Mutating a helical minibinder against AaxB

The starting design is a 65-residue minibinder that lays two helices against the bacterial pyruvoyl-dependent arginine decarboxylase AaxB, at a site made mostly of loops. The structures and binding changes described here all come from computation, not measurement.

Target sequence: MQQWQEITVGPAEPPFPAMRRLTLGAGVGVAPFELVAFDRALRAAGFADYNLVRISSIVPPGVIIRPQVELPKGFPLPIAYGVLTSHQQGERIAAAVAVALPTDSQAIGVIMEVSGSMTRREAHAQAEAMAELAMHDRHLSIARIEVVAVEAIVEQFTSVFAGAALW

Starting binder: SQDEEFLKEAIKFTEKLQKELEKARKELEKSPGDKEAIANANEAQNDLDWAVVGTKWLYNKVKSQ

In silico complex, binder last:
């Protein structure tokens, strides 16, 4: 049995190991305070207990989609997301994220996100179309597209969040 | 503090994964060319690498307080 060695304090933003898993989630949060609405949206989406590290739009080859993140609380979590928080009462807002995975398991995929004053159906369709175009521009055949989307009518502060986490 | 509690849980999680990697490597030693044993050891290593990254992040945060 090898002796455990103490972990030395490292850089503030550690490098990530190979990202082999992908989790999508979307959620709505409503609260009297803006940050609480956002925190509630993250909780509904399944990402509230992580330190989010925003990434752009590329999925590594060979990822497996998992229903939820299984990392310990407080861990840094690489994630692409769309978000909107509003206090304009009665406004319809939505967020969506789309993940396109290639037929070639050695190729990358893409993540596209959208948010705005729109319906869930519009956000879903726009995110999907953006992902399709991004794959087409890379000359990649699509094996599947996964989309998550939410909408809400604003009351108090309302936050809509949709994200795809790599881990 | 809450950060200290998160760190304690992360260390336990890491120790569990170290044991799982040891187990996977022992199975690989019994069957060195077996593709499934190789894949299992690689997966266990990746899981441990994530635990190490996250635990270092939490350790740094706790020690900076």
């Amino acid at each position: 049995m090898q002796q455990w060695q103490e972990i030395t304090v490292g850089p503030a933003e550690p490098p990530f190991p190979a990202m082999r898993r992908l989790t999508l989630g979307a959620g709505v949060g409503v609260a009297p305070f803006e940050l609480v609405a956002f925190d509630r949206a993250l909780r509904a989406a399944g990402f509230a207990d992580y330190n989010l590290v925003r990434i752009s739009s590329i999925v590594p080859p060979g990822v497996i989609i998992r229903p939820q993140v299984e990392l310990p609380k407080g861990f840094p979590l690489p994630i692409a997301y769309g978000v909107l928080t509003s206090h304009q009462q009665g406004e319809r807002i939505a967020a969506a994220v789309a993940v396109a995975l290639p037929t070639d398991s050695q190729a990358i995929g893409v993540i596209m996100e959208v948010s705005g004053s729109m319906t869930r159906r519009e956000a879903h369709a726009q995110a999907e179309a953006m992902a399709e175009l991004a794959m087409h521009d890379r000359h990649l055949s699509i094996a599947r597209i996964e989309v998550v989307a939410v909408e809400a009518i604003v009351e108090q502060f309302t936050s809509v969040f949709a994200g795809a986490a790599l881990w | 503090s809450q950060d200290e509690e998160f760190l304690k849980e992360a260390i336990k999680f890491t120790e569990k994964l170290q044991k799982e990697l040891e187990k996977a490597r022992k199975e690989l030693e019994k069957s060195p060319g077996d593709k499934e044993a190789i894949a299992n050891a690689n997966e266990a290593q990746n899981d441990l690498d994530w635990a190490v990254v996250g635990t270092k992040w939490l350790y740094n945060k706790v020690k900076s307080q």

On the binder's first helix, Phe6, Ala10 and Phe13 cover the target loop from Pro72 to Phe75. On the second, Trp50 nestles among the target's Phe16, Pro17, Leu71, Pro78 and Trp167. The binder's Asp49 and Val53 meet target Pro17, while its Trp57 and Leu58 lie along target Gly74 to Pro76. Binder Glu43 and Asp47 form salt bridges with target Arg21, and binder Asn46 and Trp50 hydrogen-bond to the target backbone. Each variant is compared with the parent sequence, the best design up to that point.

Mutating Asp49 to Phe and Gly54 to Val is predicted to harm binding. In the parent, Asp49 rests against target Pro17 and Gly54 grazes target Phe75 and Pro76, but the variant has no reliable docked position. Both mutations add bulk close to the target, so either could be crowding it.

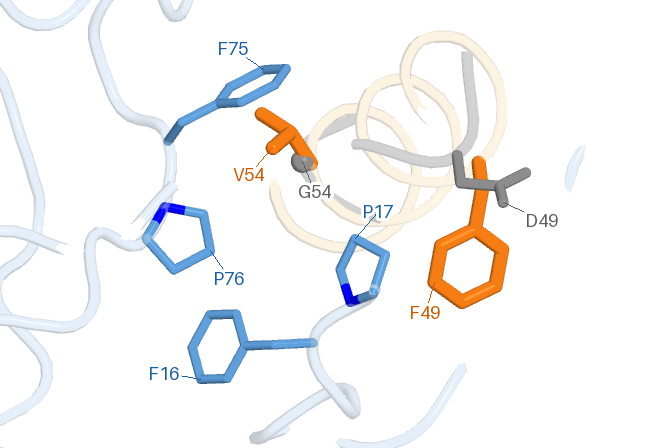
Gly54 to Val and Asp49 to Phe, overlaid on the parent's pose near target Phe16, Pro17, Phe75 and Pro76, with old side chains gray, new ones orange and target residues blue. In every panel, a dashed line is a polar contact in that particular model; the text goes by what most predictions agree on, which may be fewer bonds.

Phe13 to Ser with Asn46 to Phe is a probable wash. Serine keeps little of the contact with target Pro72. Phe46 trades a hydrogen bond to the backbone of target Ala18 for packing against Ala18, Arg20, Arg21 and Trp167. Binder Trp50 also loses its bond to Ala18 but reaches target Phe75, and binder Asp49 leaves target Pro17. Gains and losses may cancel, and the parent stays.

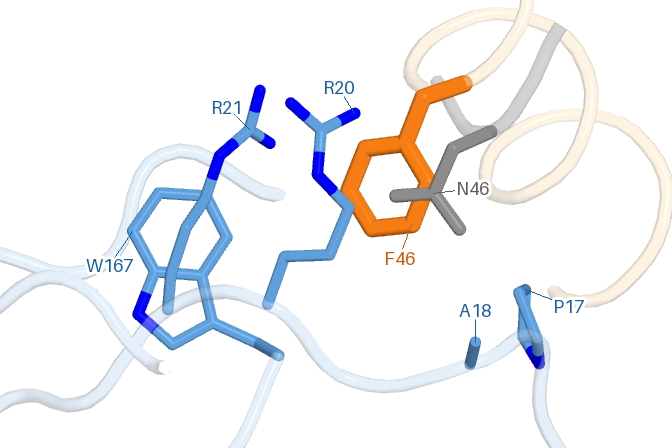
Asn46 to Phe, with target Pro17, Ala18, Arg20, Arg21 and Trp167.

Following Ala10 to Val and Asn60 to Ile, the binder is expected to bind more weakly. The model cannot place it with confidence. Ala10 sits against target Phe75, whereas Asn60 has no consistent partner, so the branched valine is the likelier culprit, though the pair cannot prove it.

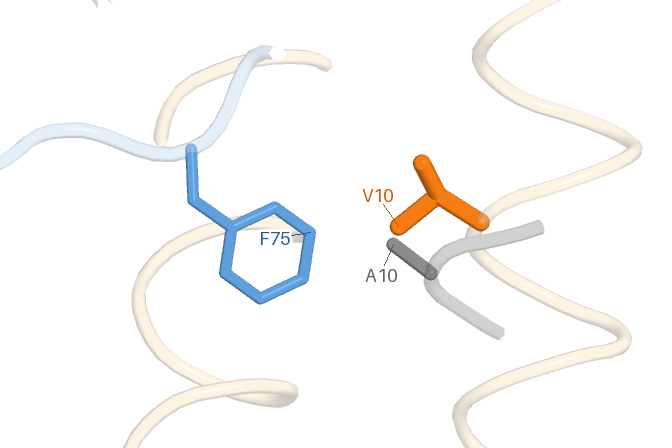
Ala10 to Val, with target Phe75.

The Phe6 to Lys variant reduces predicted affinity. The binder's ring had covered target Lys73 and Gly74, and without it no dependable complex emerges. Lysine offers no flat face to that loop and may be repelled by Lys73.

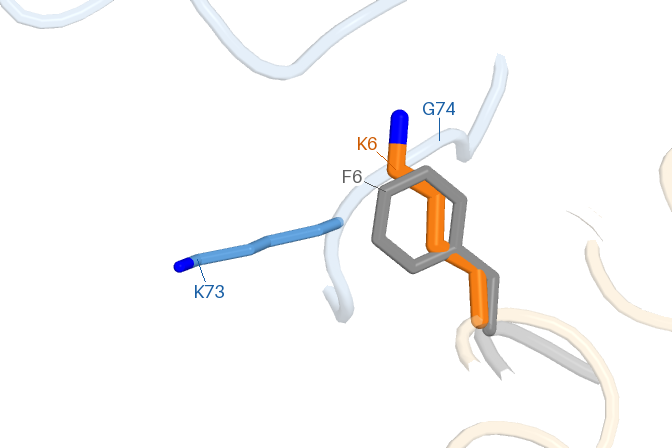
Phe6 to Lys, with target Lys73 and Gly74.

For predicted binding, Tyr59 to His is inconsequential. Neither side chain, on the second helix, touches the target consistently, which probably explains the indifference. The parent keeps its tyrosine.

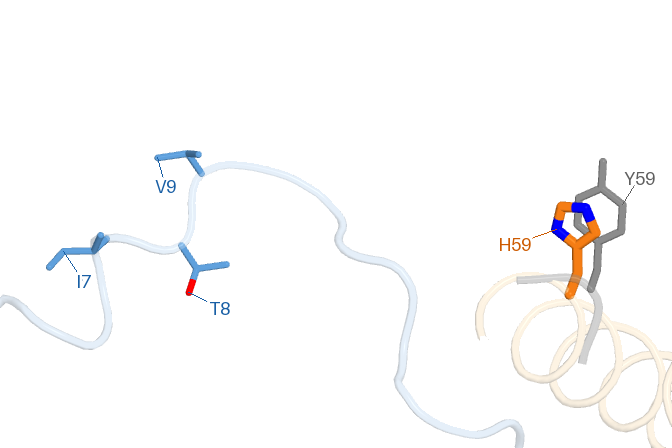
Tyr59 to His, with target Ile7, Thr8 and Val9.

Leu58 to Glu is a probable impairment. Leucine lies against target Gly74 and Phe75, and with glutamate the docking becomes uncertain. Burying a charge against an aromatic ring is plausibly too costly.

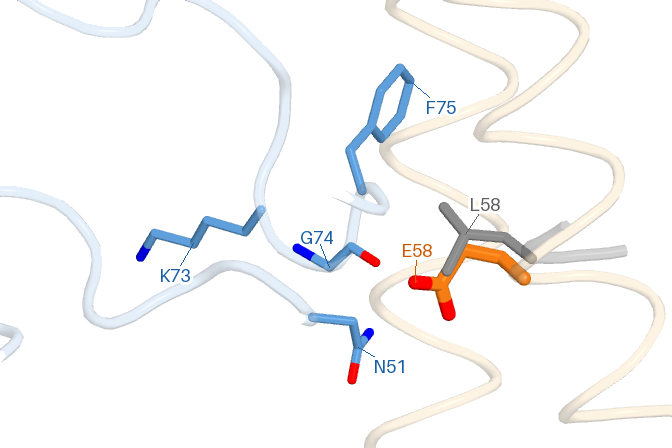
Leu58 to Glu, with target Asn51, Lys73, Gly74 and Phe75.

With Asp49 to Tyr and Asn60 to Thr, the binder is modelled to bind more weakly. No convincing arrangement replaces the parent's. Since only Asp49 had a steady contact, with target Pro17, suspicion falls on the new ring there.

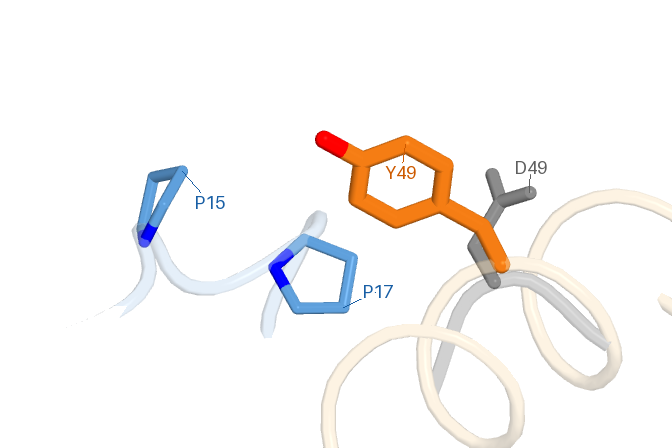
Asp49 to Tyr, overlaid on the parent's pose, with target Pro15 and Pro17.

The variant combining Ala51 to Ser and Lys56 to Leu lowers predicted affinity. Its position on the target is unresolved. Ala51 only brushes target Phe75 and Lys56 has no regular partner, so the contacts offer little explanation.

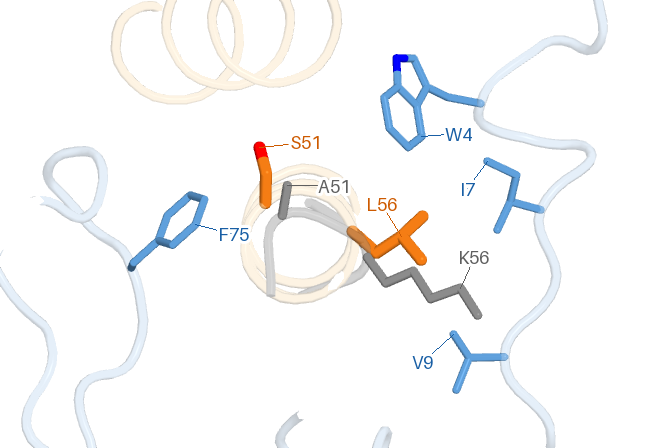
Lys56 to Leu and Ala51 to Ser, with target Trp4, Ile7, Val9 and Phe75.

Asp49 to Trp is computed to be harmful to binding. This time the position changes alone, and the complex again becomes uncertain. Although target Pro17 might seem a good partner for an aromatic ring, none of the three tried here has been favored.

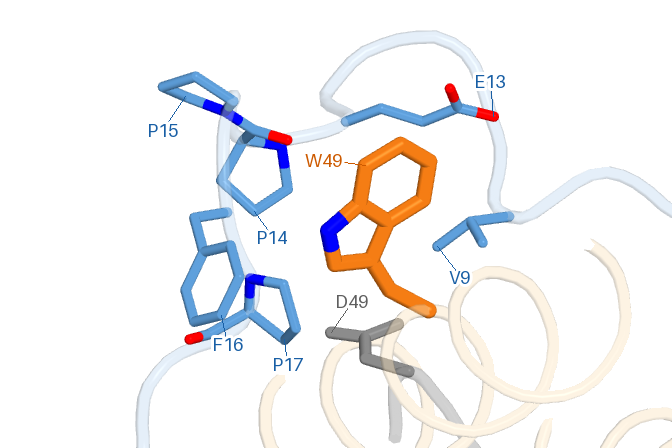
Asp49 to Trp, with target Val9 and Glu13 through Pro17.

Ala10 to Val together with Asp47 to Arg likely impairs binding. The variant has no trustworthy placement. Valine again adds bulk beside target Phe75, while arginine puts a positive charge where Asp47 paired with target Arg21. Either could be responsible.

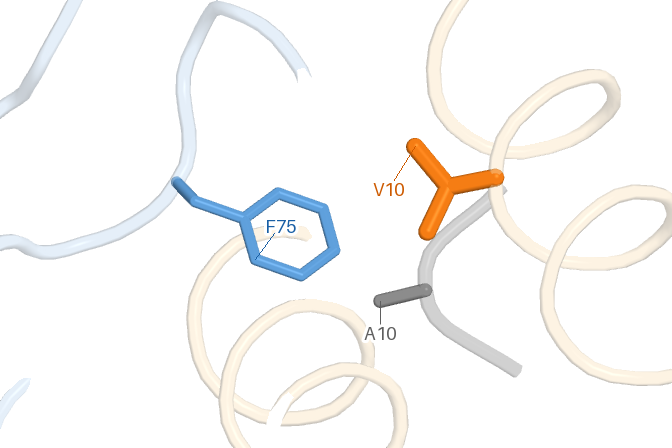
Ala10 to Val, with target Phe75.

After Phe13 to Tyr and Trp57 to Phe, the binder is predicted to bind far more strongly. Tyr13 keeps the contact with target Pro72. Phe57 retains target Pro76 and adds target Asn51, suggesting that the smaller ring fits this spot better, although the credit cannot be divided. Both mutations enter the parent sequence.

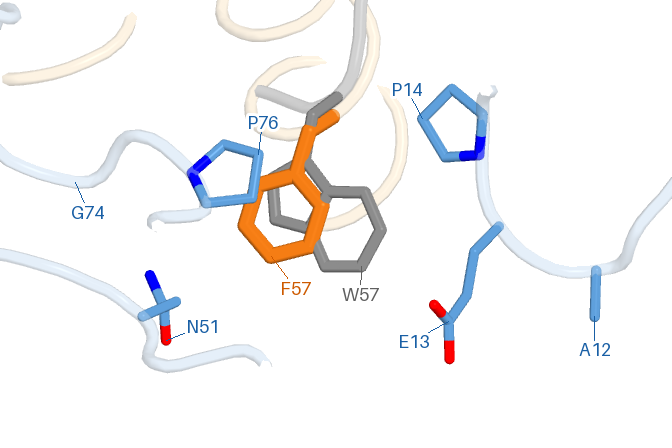
Trp57 to Phe, with target Ala12, Glu13, Pro14, Asn51, Gly74 and Pro76.

The Gly54 to Met variant sharply reduces predicted affinity. Glycine lets the second helix pass close to target Phe75 and Pro76, and with methionine the model finds no credible fit. As with valine earlier, there may simply be no room for the side chain.

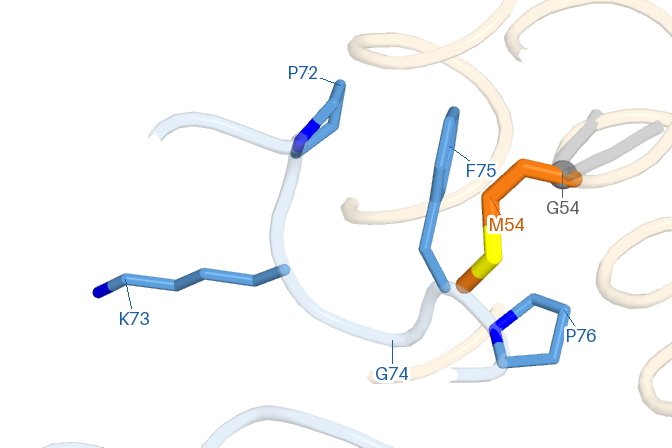
Gly54 to Met, overlaid on the parent's pose, with target Pro72 through Pro76.

Phe6 to Gln with Asn42 to Ala is predicted to be detrimental. Glutamine only skims target Lys73 and Gly74, while position 42 stays in marginal contact with target Arg20. Taken with the lysine variant, this points to the loss of the binder's ring.

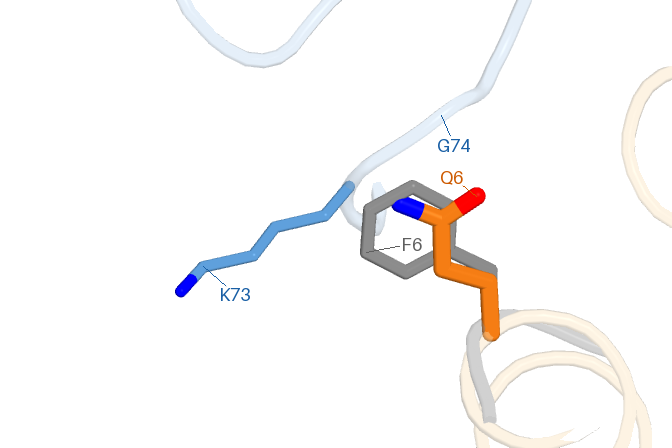
Phe6 to Gln, with the parent overlaid on the variant's pose beside target Lys73 and Gly74.

Asp49 to Glu plus Trp50 to Phe is a probable setback. Glu49 still meets target Pro17. Phe50 keeps most of tryptophan's neighbors but loses target Pro78 and, lacking a ring NH, the hydrogen bond to the backbone of target Ala18. Binder Asn46 loses its bond to Ala18 too, and binder Tyr13's new contact with target Phe75 apparently cannot compensate.

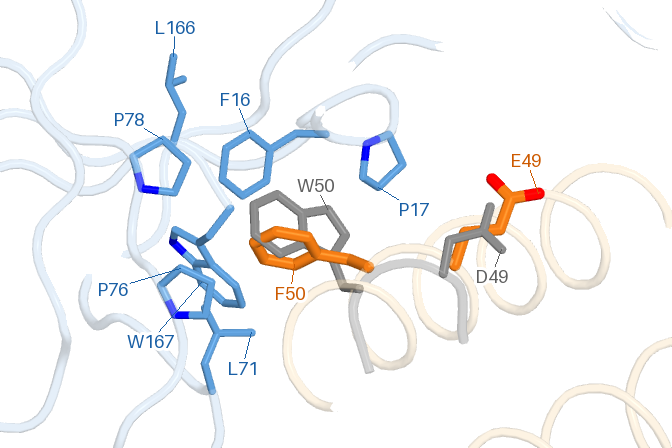
Trp50 to Phe and Asp49 to Glu, with target Phe16, Pro17, Leu71, Pro76, Pro78, Leu166 and Trp167.

Following Val53 to Met and Ser64 to Ala, the binder is expected to bind more strongly. Valine reached only target Pro17, whereas the longer, flexible methionine also spans Phe16 and Pro76. Binder Glu43 now leans on target Arg20 as well. Position 64 has no lasting contact either way, so methionine is the likelier cause. Both mutations are carried forward.

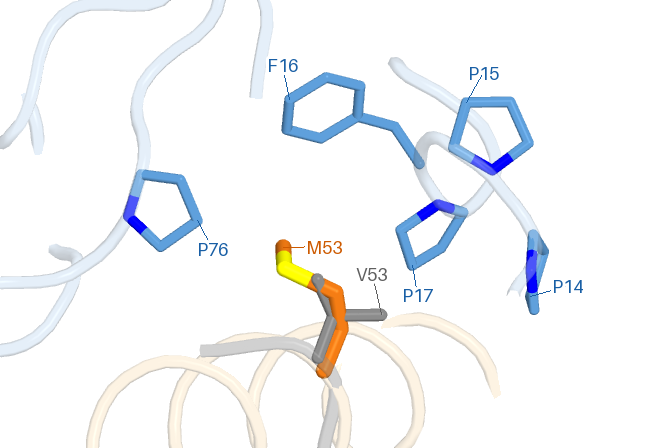
Val53 to Met, with target Pro14 through Pro17 and Pro76.

The Asn42 to Asp variant enhances predicted affinity. Asparagine hardly reached target Arg20, but the similarly sized aspartate forms a salt bridge with it. That charge pairing seems to outweigh binder Glu43's lost packing against the same arginine, and Asp42 joins the parent.

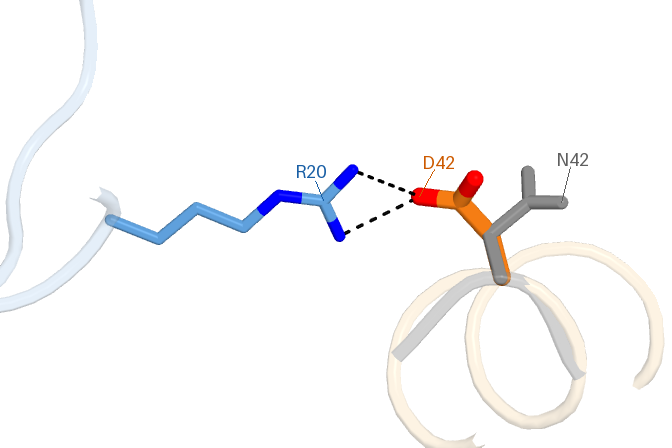
Asn42 to Asp, with target Arg20.

Tyr13 to Arg with Phe57 to Tyr is harmful to modelled binding. Arg13 still lies against target Pro72, and Tyr57 keeps target Asn51 and Pro76 while adding a hydrogen bond to Asn51. Binder Asn46 also gains one, to target Arg21. The contacts do not explain the decline, and extra hydrogen bonds evidently need not improve a prediction.

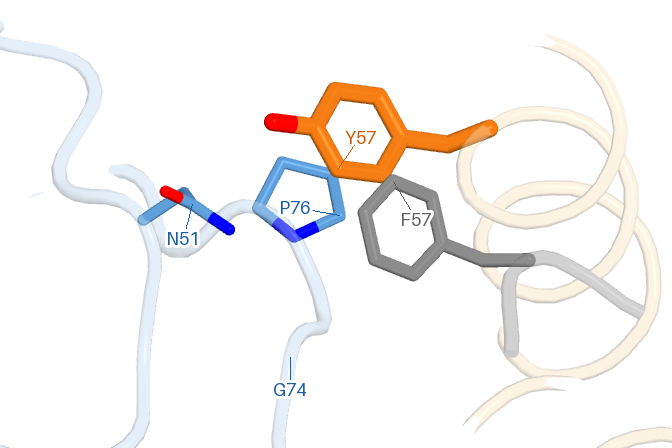
Phe57 to Tyr, with target Asn51, Gly74 and Pro76.

Ala51 to Pro is a probable severe impairment. Alanine's contact with target Phe75 was slight, yet the variant cannot be docked reliably. Proline lacks the backbone NH a helix needs, so it may distort the stretch carrying the binder's Trp50 and Met53.

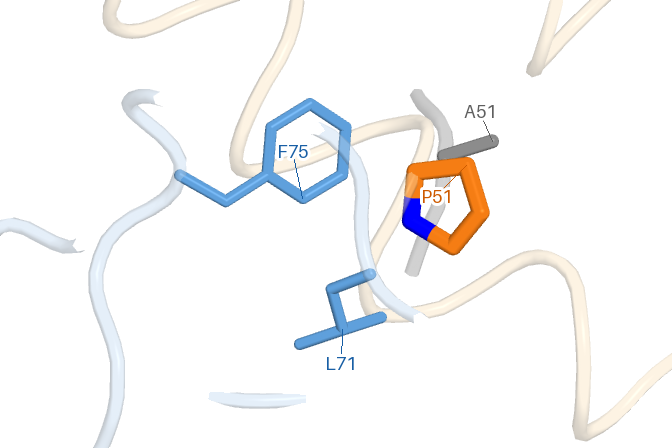
Ala51 to Pro, overlaid on the parent's pose, with target Leu71 and Phe75.

After Asp49 to Asn, the binder is predicted to bind far more weakly. Asn49 still touches target Pro17, but binder Trp50 loses target Phe16 and binder Met53 loses target Pro76. Binder Thr14 and Glu15 now meet target Ile7, and binder Asn46 settles against target Ala18, suggesting a shifted pose. Every variant replacing Asp49 has fared worse, so its size and charge may both matter, though its contact with Pro17 does not show why.

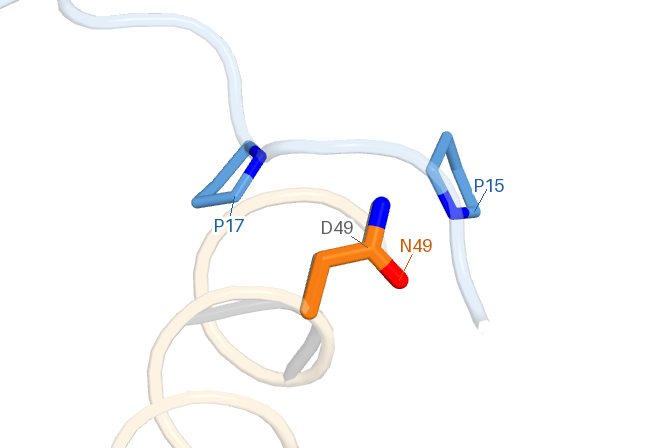
Asp49 to Asn, with the parent overlaid on the variant's pose beside target Pro15 and Pro17.

The best design carries Phe13 to Tyr, Asn42 to Asp, Val53 to Met, Trp57 to Phe and Ser64 to Ala. Its interface is modelled with confidence, and its predicted binding is far better than the starting design's.

Final binder: SQDEEFLKEAIKYTEKLQKELEKARKELEKSPGDKEAIANADEAQNDLDWAVMGTKFLYNKVKAQ

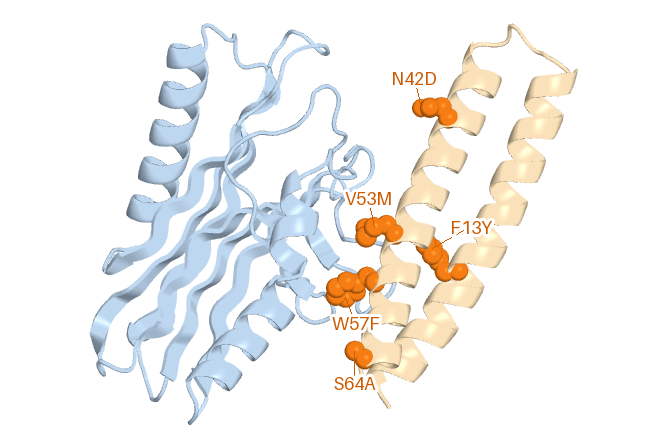
The whole final complex, with the target pale blue, the binder pale orange and side chains that differ from the start as orange spheres.

Against this target, the predictions favor a closely fitted nonpolar face with an acidic edge. At its center, binder Trp50 fills the pocket around target Phe16, Pro17, Leu71, Pro78 and Trp167 and, like binder Asn46, hydrogen-bonds to the backbone of target Ala18. Methionine at binder position 53 bridges target Phe16, Pro17 and Pro76. The target stretch from Pro72 to Pro76 is best covered by aromatic rings at binder positions 6, 13 and 57, with leucine at 58. Binder Asp42, Glu43 and Asp47 supply negative charge for target Arg20 and Arg21.

The predictions also favor keeping aspartate at binder position 49, glycine at 54 and, less certainly, alanine at 10 and 51. They argue against extra bulk where the helices pass close to the target, polar or charged replacements for the binder's Phe6 and Leu58, and proline in the middle of the second helix.